The target is a DUF7053 domain-containing protein from Mycosphaerellales.

Target sequence: MGRSHIVHITPVPAGISREAAVARLHDHVAMMQLNPLIVRHELCDAPPAATKDEAELATWYSITDVINYLPGGIAKGEVSYKACFYNLSNGIQTHVFAPAGVDIKSRWSIGGNEPGESREPSELGVDKPKEGLYIKEEIELKCNMLMGAFVKRNLQNSHREVHDKIISMAAELQEKLKSALGIESHAAERPQSDDNLIKSEP

Starting nanobody, numbered sequentially along the chain: QVQLVESGGGLVQAGGSLRLSCVVSGSVISGYLFGWYRQAPGKQRELVAAIDDDGDPNYVDSVKGRFTISKDNAKKTVYLQMNSLKPEDTADYFCNLLIFGGHIYEVWGQGTQVTVSS

In silico complex, binder last:
Amino acid sequence: MGRSHIVHITPVPAGISREAAVARLHDHVAMMQLNPLIVRHELCDAPPAATKDEAELATWYSITDVINYLPGGIAKGEVSYKACFYNLSNGIQTHVFAPAGVDIKSRWSIGGNEPGESREPSELGVDKPKEGLYIKEEIELKCNMLMGAFVKRNLQNSHREVHDKIISMAAELQEKLKSALGIESHAAERPQSDDNLIKSEP
Amino acid sequence: QVQLVESGGGLVQAGGSLRLSCVVSGSVISGYLFGWYRQAPGKQRELVAAIDDDGDPNYVDSVKGRFTISKDNAKKTVYLQMNSLKPEDTADYFCNLLIFGGHIYEVWGQGTQVTVSS
């Protein structure tokens, strides 16, 4: 079994609060649905490989993806795997027992400074924003050594899209709260709600 | 859909050579890893050689220097050249495709038997 440690940091745009960002990380269903192939999830018992703390403290789900073997969905396969979610005050820990024996432990956190907060200490070798909030994703990857570079590269290549989706969901929550409060306080202002625009969905 | 079909197994004397082939049908985009697994009787299936979509090979120590994984994109075929075969290499050999497309999943071939006689 090979081990790799990966750290991804993505700035959070101004206007999104720490509370909204953390709330999106705490939404287990939203986090699972970052995988577009998921078709269902169910609460379940921890697998035998779980640590005692994971079994006792975390929430476990059985997650099912659909794989299409033939065009048009004529023949489909399902694959199920288990993952746990454990909320932290500033983020979330996850552990995914992915297919092919790939073991992914992640710690997600919202770091950085909003105006008026104490500045975070600098860290040598860590390129993080000097101002504003950021998402930090720390991954411990365990898998067969012959797969390690492939899985690591693909996690690195896909992380920005994943972080952007989380940021988008946090922005939507922030706007929903702001619009509700703004409607009560600023009824005369002109909120121009266009559509939707484009939601980031194919 | 992607399917994998292996061939090239058989009986060979120790010190001999075989080349396994795995023909890939269907479309495979970027983000994949081919692997050759083997399973000896009474043992767990083990990954012994892998090659990614960039063509970078990797091997377990027990076959390094004797086995070569390669691919021919025009023929949609993955090969395992096995040289200096030992009785310990006797196993069913399976072609595997690992795909990373927002999630991880595998496709398996049916396998081909390799027997190395002493």
């Amino acid at each position: 079994m090979g081990r790799s440690h990966i750290v991804h940091i993505t700035p959070v745009p101004a206007g999104i609060s720490r509370e909204a960002a953390v709330a999106r990380l705490h939404d287990h269903v939203a986090m699972m649905q970052l995988n577009p192939l998921i078709v269902r999830h169910e609460l379940c018992d921890a697998p035998p490989a779980a640590t005692k703390d994971e079994a006792e403290l975390a929430t476990w789900y059985s997650i099912t993806d659909v794989i299409n073997y033939l065009p048009g969905g004529i023949a489909k396969g399902e694959v199920s795997y288990k993952a746990c979610f454990y909320n932290l005050s500033n983020g979330i820990q996850t552990h995914v027992f992915a297919p092919a024996g790939v073991d992914i432990k992640s710690r997600w956190s919202i770091g950085g400074n909003e105006p008026g907060e104490s500045r975070e200490p600098s860290e040598l070798g860590v390129d993080k924003p000097k101002e504003g909030l950021y998402i930090k994703e720390e991954i411990e990857l365990k898998c067969n050594m012959l797969m390690g570079a492939f899985v690591k590269r693909n996690l690195q290549n896909s992380h920005r899209e994943v972080h952007d989706k989380i940021i988008s969901m946090a922005a939507e929550l922030q706007e929903k709260l702001k619009s509700a409060l703004g409607i009560e306080s600023h009824a005369a202002e002109r909120p121009q709600s266009d559509d939707n625009l484009i939601k980031s969905e194919p | 859909q992607v399917q994998l079909v292996e061939s090239g197994g058989g009986l060979v004397q120790a010190g001999g050579s075989l080349r396994l082939s795995c023909v890939v049908s269907g479309s495979v985009i970027s983000g994949y890893l081919f692997g050759w697994y083997r399973q000896a009787p009474g043992k767990q299936r083990e990954l012994v050689a892998a090659i990614d979509d960039d063509g970078d090979p990797n091997y377990v120590d027990s076959v390094k220097g004797r086995f070569t994984i390669s691919k021919d994109n025009a023929k949609k075929t993955v090969y395992l050249q096995m040289n200096s075969l030992k009785p310990e290499d006797t196993a069913d050999y399976f072609c595997n495709l690992l795909i990373f497309g927002g999630h991880i999943y595998e496709v398996w071939g049916q396998g081909t038997q390799v027997t190395v006689s002493s």

Every structure and every effect on binding described here is a computed prediction, with nothing measured.

What does L33F + Y59I + Y105W do to the starting nanobody? Its Leu33 in CDR1 rests on the target's Met147 and Phe150, Tyr59 in CDR2 grazes target Leu146, and Tyr105 in CDR3 lies against target Ile67.

Prediction: The modelled interface deteriorates, so the start remains the working design. Phe33 adds target Leu146, and Trp105 adds target Asp65, Val66 and Val79. However, the binder's Leu47 loses target Met147 and its Leu98 loses target Phe150, suggesting that the larger rings disturb existing packing.

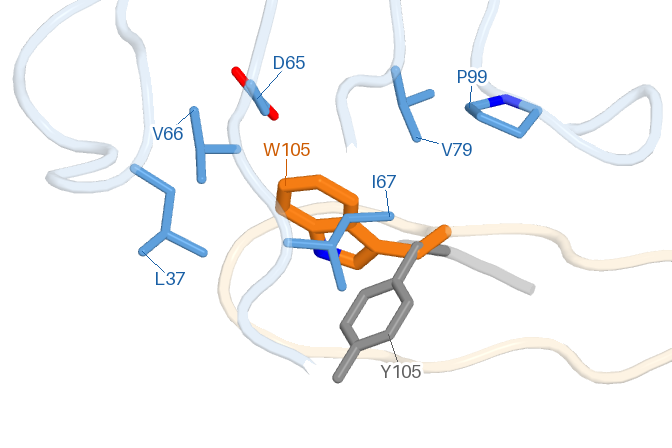
Y105W near target Asp65, Ile67 and Val79, with the old side chain gray, the new one orange and target residues blue. Throughout, dashed lines are the polar contacts of just the one model drawn; the discussion ignores those that don't recur across predictions.

How does G31Q + A50W + F100W compare? In the binder, Gly31 skims target Phe150 and Asn154, Ala50 meets target Leu146, and Phe100 lies on the target's helical Phe150, Asn154 and Leu155.

Prediction: This variant is far inferior by the score. Gln31 reaches target Asn154 and Trp100 adds target Val151, but the nanobody shifts and its framework Leu47 leaves target Asn144 and Met147. Two tryptophans may be too bulky for the original fit.

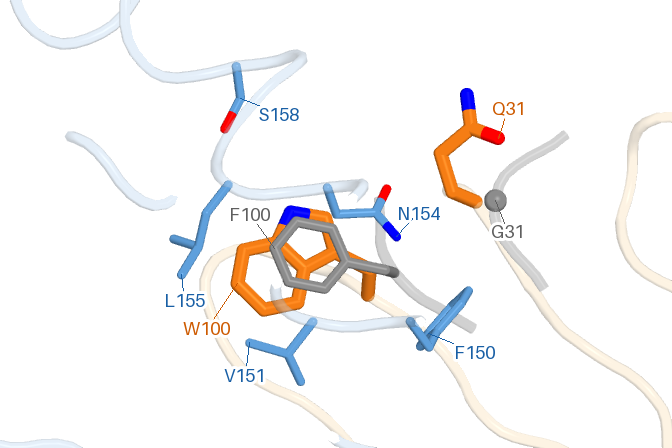
F100W and G31Q beside target Phe150, Val151 and Asn154.

What follows from G31A + L33D + G102S? Binder Gly31 and Gly102 only brush the target, the latter at Asn35, while Leu33 covers target Met147 and Phe150.

Prediction: The modelled interface deteriorates sharply, and no reliable placement emerges. Burying a charged aspartate against hydrophobic side chains is a plausible cause, though it is not tested alone.

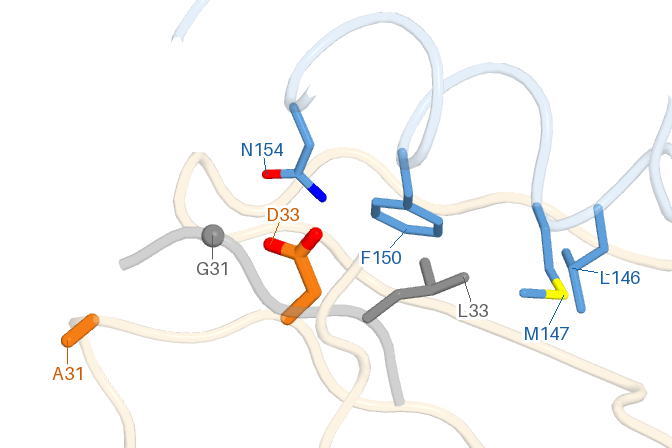
L33D and G31A near target Met147, Phe150 and Asn154.

And D52R + Y59F + Y105W? The binder's Asp52 in CDR2 forms a salt bridge with target Arg153, Tyr59 grazes target Leu146, and Tyr105 contacts target Ile67.

Prediction: These mutations are predicted to impair binding severely, leaving the arrangement uncertain. Trp105 has already appeared in a well-defined complex, so suspicion falls on Arg52, which would repel target Arg153.

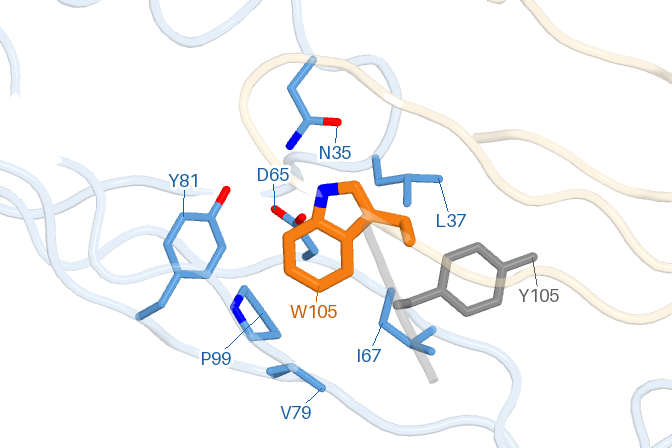
Y105W among target Leu37, Asp65, Ile67 and Val79.

Where does N58Y + F100E + H103F lead? Binder Asn58 touches target Leu146, Phe100 sits on the helix around target Phe150, and His103 leans on target Leu37.

Prediction: The result is far inferior by the score, with no trustworthy docking. Glutamate at 100 probably suits that largely nonpolar surface poorly, although the two new rings could contribute.

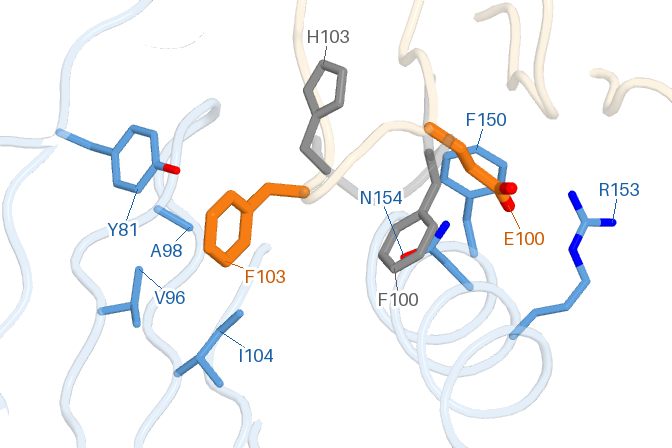
H103F and F100E with target Tyr81, Ala98, Phe150 and Asn154.

What about G31L + F100L + G102D? Both binder glycines lie at the margin of contact, whereas Phe100 engages target Phe150, Asn154 and Leu155.

Prediction: The modelled interface deteriorates greatly, and the nanobody finds no convincing position. Leucine lacks the ring's broad face, and replacing two glycines may also strain the loops.

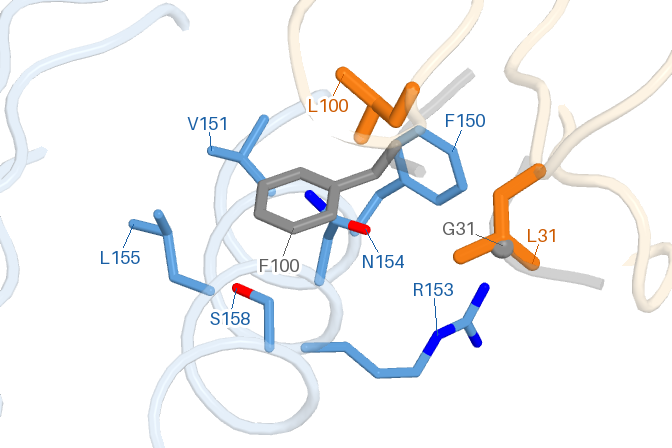
F100L and G31L near target Phe150, Asn154 and Leu155.

How does F100Y + G102F + H103S, all in CDR3, fare? Phe100 rests on the helix around target Phe150, Gly102 skims target Asn35, and His103 touches target Leu37.

Prediction: The set is predicted to impair binding. Tyr100 keeps the same partners, Phe102 meets target Asn35 and Pro36, and Ser103 hydrogen-bonds to target Asp65. Binder Leu47 loses target Met147, but the contacts do not clearly explain the decline.

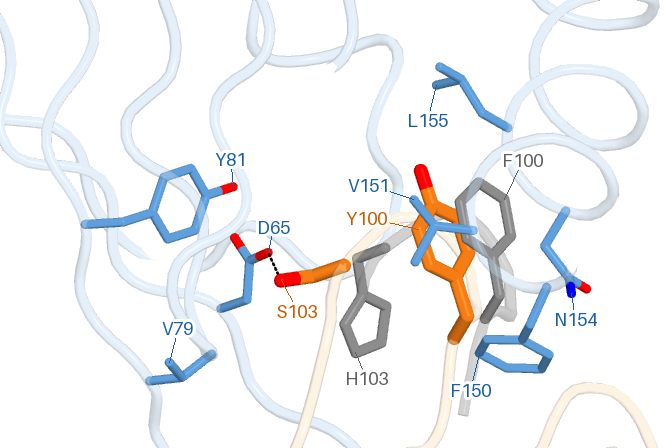
F100Y and H103S with target Asp65, Phe150 and Asn154.

What is the effect of A50L + D52Y + L98F? Binder Ala50 meets target Leu146, Asp52 pairs with target Arg153, and Leu98 in CDR3 nestles against target Met147 and Phe150.

Prediction: By the score it is far inferior, and its placement is unresolved. Removing a salt bridge while enlarging all three side chains may leave both charge and shape mismatched.

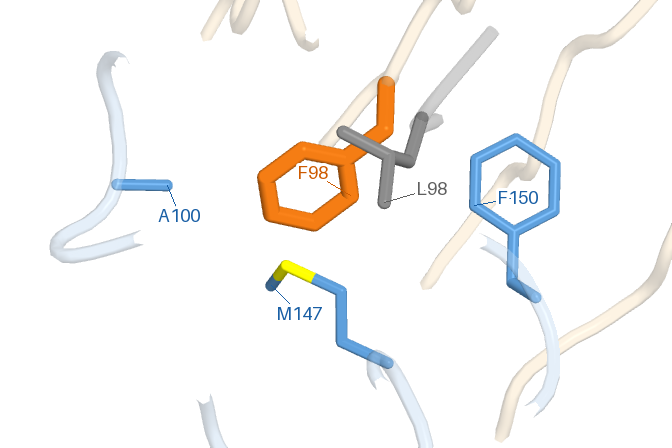
L98F beside target Ala100, Met147 and Phe150.

What happens with G31S + H103S + Y105F? Binder Gly31 lies just within reach of target Phe150 and Asn154, His103 contacts target Leu37, and Tyr105 contacts target Ile67.

Prediction: The modelled interface improves, and this variant becomes the working design. Ser31 touches target Phe150 and hydrogen-bonds to Asn154, while Ser103 hydrogen-bonds to target Asn35 and Asp65. Phe105 spreads across target Leu37, Asp65 to Ile67 and Gly77 to Val79, perhaps settling in more easily without a hydroxyl. No single mutation can take the credit, and Ser103 also appeared in an inferior variant.

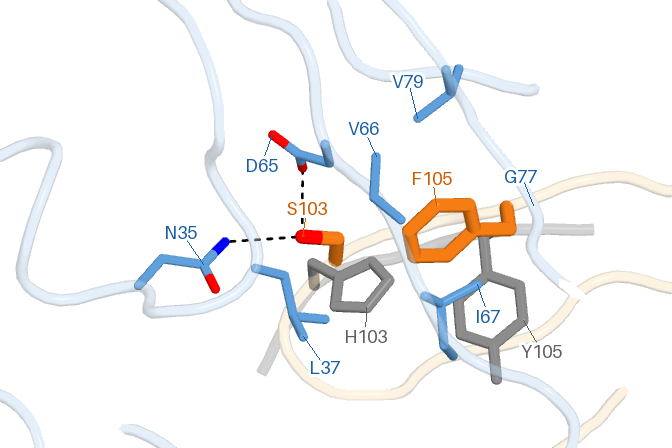
Y105F and H103S among target Asn35, Asp65, Ile67 and Val79.

How does the new working design respond to S31A + F100Y + E106L? Its Ser31 hydrogen-bonds to target Asn154, Phe100 lies on the same helix, and Glu106 in CDR3 touches target Ala100.

Prediction: The combination is predicted to impair binding heavily, and no dependable complex forms. Alanine cannot make the serine's hydrogen bond, which may matter, but the other mutations cannot be excluded.

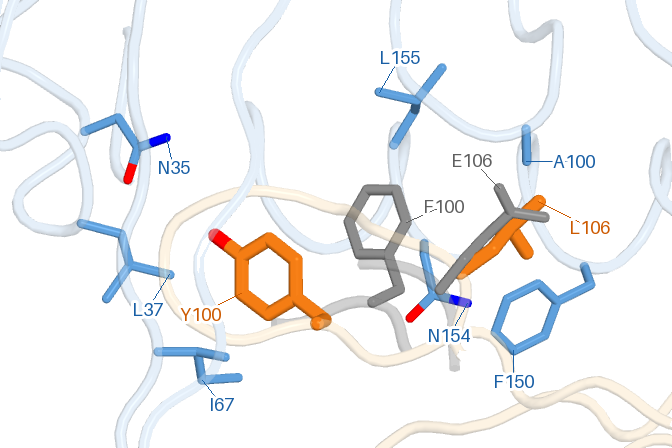
F100Y and E106L, overlaid on the earlier design's pose, with target Ala100, Phe150 and Asn154.

What does L98T + S103D + I104P bring? Binder Leu98 contacts target Met147 and Phe150, Ser103 bonds to target Asn35 and Asp65, and Ile104 rests on target Pro99 and Val102.

Prediction: A steep deterioration of the modelled interface leaves the orientation in doubt. Asp103 would face the like charge of target Asp65, and proline could distort CDR3.

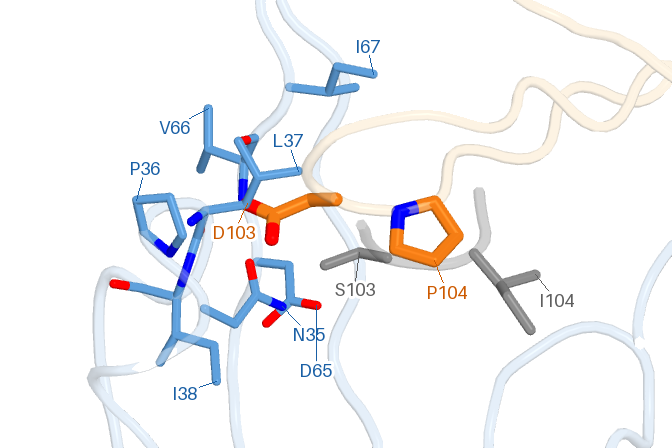
S103D and I104P, overlaid on the earlier design's pose, near target Asn35, Leu37 and Asp65.

What comes of A50E + I99V + F105V? Binder Ala50 now only grazes target Leu146, Ile99 in CDR3 touches target Tyr69, and Phe105 covers the strands bearing target Ile67 and Val79.

Prediction: The variant is far inferior by the score and cannot be placed with confidence. Valine is probably too small to stand in for the ring, and Glu50 would put a charge near a target leucine.

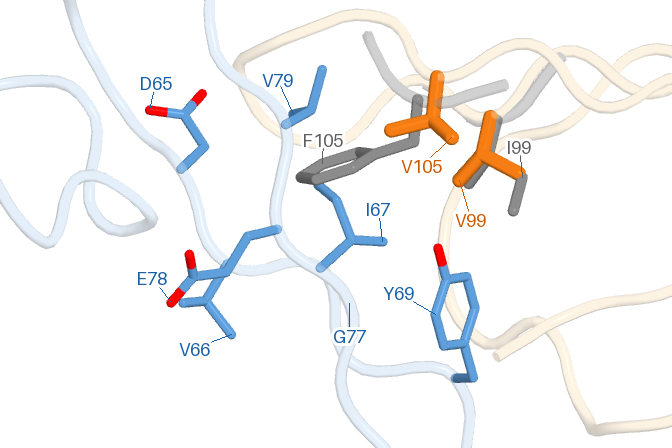
F105V and I99V near target Ile67, Tyr69 and Val79.

And L33Y + I99Y + F105I? Binder Leu33 sits on target Met147 and Phe150, Ile99 on target Tyr69, and Phe105 on the strands around target Ile67.

Prediction: These mutations are predicted to impair binding greatly, again without a settled position. The tyrosines may crowd their sites, while branched isoleucine may cover the strands poorly.

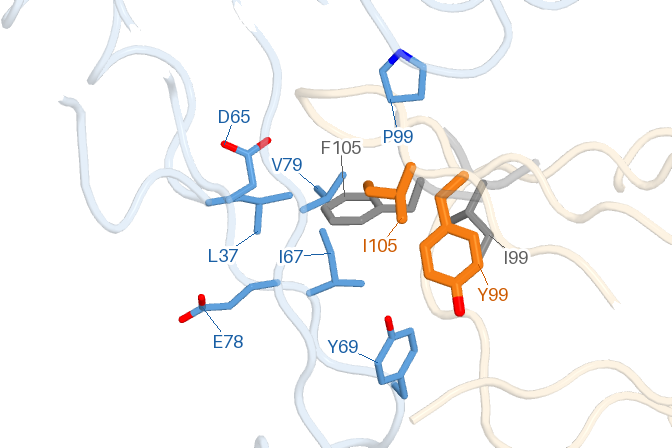
F105I and I99Y with target Leu37, Ile67, Tyr69 and Val79.

How does D54L + L98V + G101K turn out? Binder Asp54 in CDR2 initially paired with target Arg153 but has no steady partner in the working design. Leu98 touches target Met147 and Phe150, and Gly101 in CDR3 brushes target Leu37.

Prediction: This variant is superior by the score and becomes the working design. Leu54 lies against target Arg153, Val98 keeps only target Met147, and Lys101 reaches target Leu37 and Ile67. New packing by the leucine and the lysine's hydrocarbon stem may outweigh the loss of CDR3's hydrogen bonds to target Asn35, though the contributions are not separated.

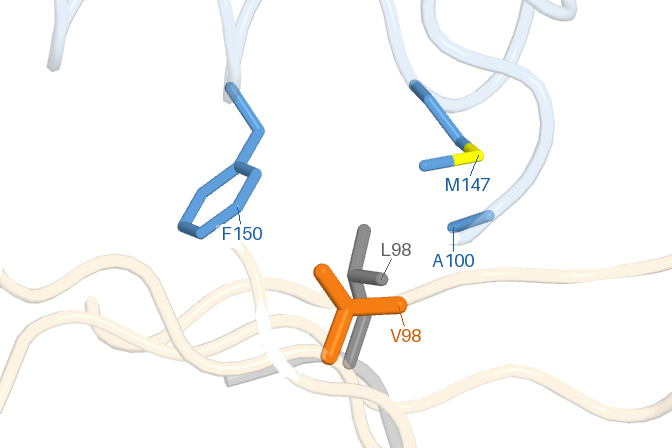
L98V beside target Ala100, Met147 and Phe150.

What does F100L + F105L + E106V do from here? Binder Phe100 contacts target Phe150, Asn154 and Leu155, Phe105 spans target Leu37, Asp65 to Ile67 and Val79, and Glu106 meets target Ala100.

Prediction: The modelled interface deteriorates markedly. Val106 retains target Ala100, but Leu100 loses target Leu155, and Leu105 touches only target Ile67 and Tyr69. Hydrophobicity alone seems insufficient without the breadth of the rings.

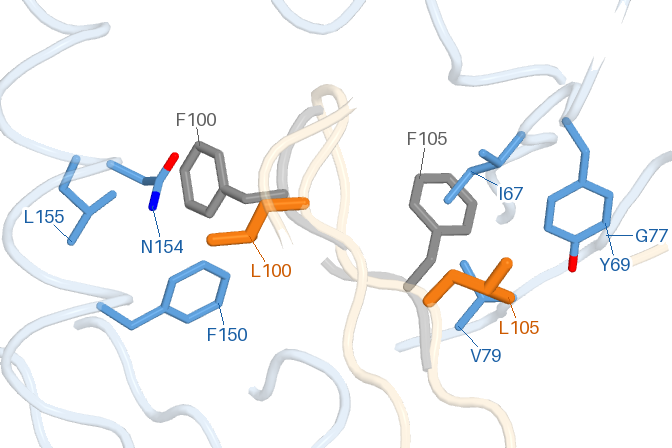
F105L and F100L with target Ile67, Tyr69, Phe150 and Leu155.

What about Y59M + I104Y + F105S? Binder Tyr59 skims target Leu146, Ile104 rests on target Pro99 and Val102, and Phe105 covers the strands around target Ile67.

Prediction: It is far inferior by the score. Tyr104 gains target Phe150 and a hydrogen bond to the backbone of target Val151, but binder Phe100 loses target Phe150 and Leu155, as though displaced. Ser105 keeps only target Ile67, so both aromatic anchors appear compromised.

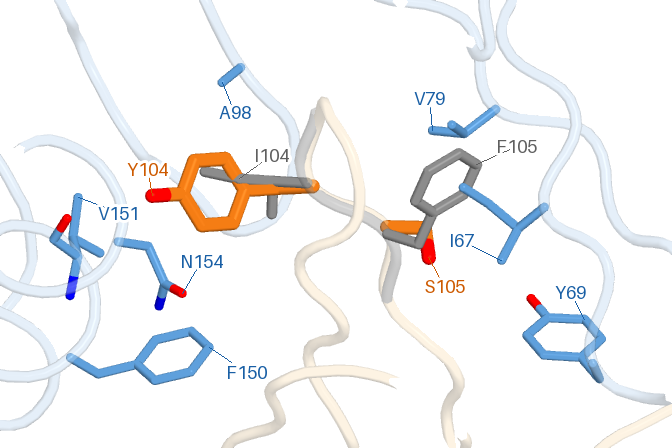
I104Y and F105S with target Ile67, Val79, Phe150 and Val151.

Where does S31T + V98Y + E106S leave the design? Binder Ser31 touches target Phe150 and bonds to Asn154, Val98 meets target Met147, and Glu106 meets target Ala100.

Prediction: The trio is predicted to impair binding substantially. Thr31 keeps the hydrogen bond but loses target Phe150, Tyr98 adds target Ala100, and Ser106 has no lasting contact. Crowding at 98 is possible, but these modest shifts do not explain so large a decline.

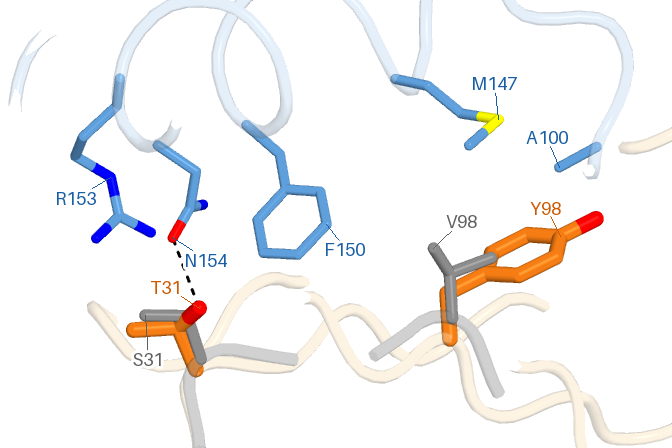
S31T and V98Y near target Ala100, Met147, Phe150 and Asn154.

How does L54I + N58V + S103F compare? Binder Leu54 lies against target Arg153, Asn58 touches target Leu146, and Ser103 hydrogen-bonds to target Asp65.

Prediction: The modelled interface deteriorates sharply. Ile54 and Val58 keep their partners, while Phe103 trades the hydrogen bond for target Asn35, Tyr81, Val96, Ala98 and Pro99. Framework Leu47 loses target Asn144 and Met147, and framework Val60 loses target Leu146, suggesting that the ring levers the nanobody away there.

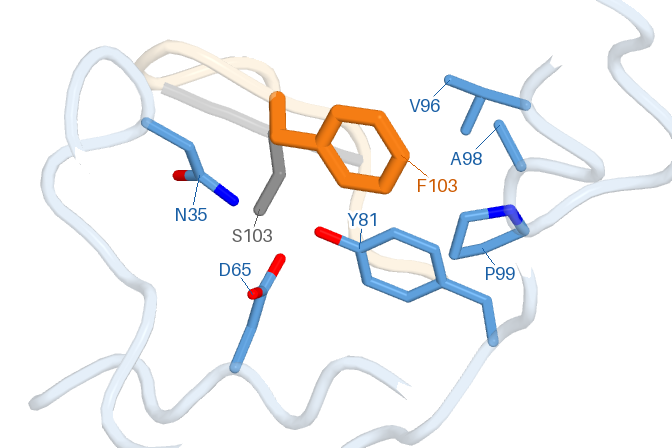
S103F among target Asn35, Asp65, Tyr81 and Pro99.

The best design overall carries G31S + D54L + L98V + G101K + H103S + Y105F. It is far superior to the start by the score, and its interface is confidently predicted.

Final sequence: QVQLVESGGGLVQAGGSLRLSCVVSGSVISSYLFGWYRQAPGKQRELVAAIDDLGDPNYVDSVKGRFTISKDNAKKTVYLQMNSLKPEDTADYFCNLVIFKGSIFEVWGQGTQVTVSS

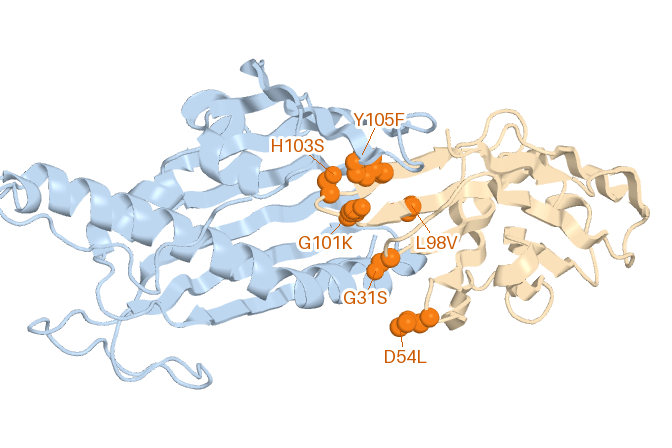
The final complex, with the target pale blue, the binder pale orange and side chains that differ from the start as orange spheres.

For this target, the predictions favor two phenylalanines in the binder's CDR3: Phe100 on target Phe150, Asn154 and Leu155, and Phe105 across target Leu37, Ile67 and Val79. Aliphatic binder residues supply further packing, with Leu33, Leu47, Val60 and Val98 around target Leu146 and Met147, Ile99 on target Tyr69, and Ile104 on target Pro99 and Val102.

The favored polar contacts are serines at binder positions 31 and 103, hydrogen-bonded to target Asn154 and Asp65, and aspartates at 52 and 53, paired with target Arg153. Binder Leu54 and Lys101 add packing alongside them.

Because mutations always come in groups, the warnings are inferences. The predictions disfavor shrinking either phenylalanine, adding bulk at binder positions 33, 50, 98 or 103, burying acidic residues against hydrophobic patches, and facing target Arg153 or Asp65 with a like charge. Extra contacts appear to be of little use when they cost the framework its seat on target Leu146 and Met147.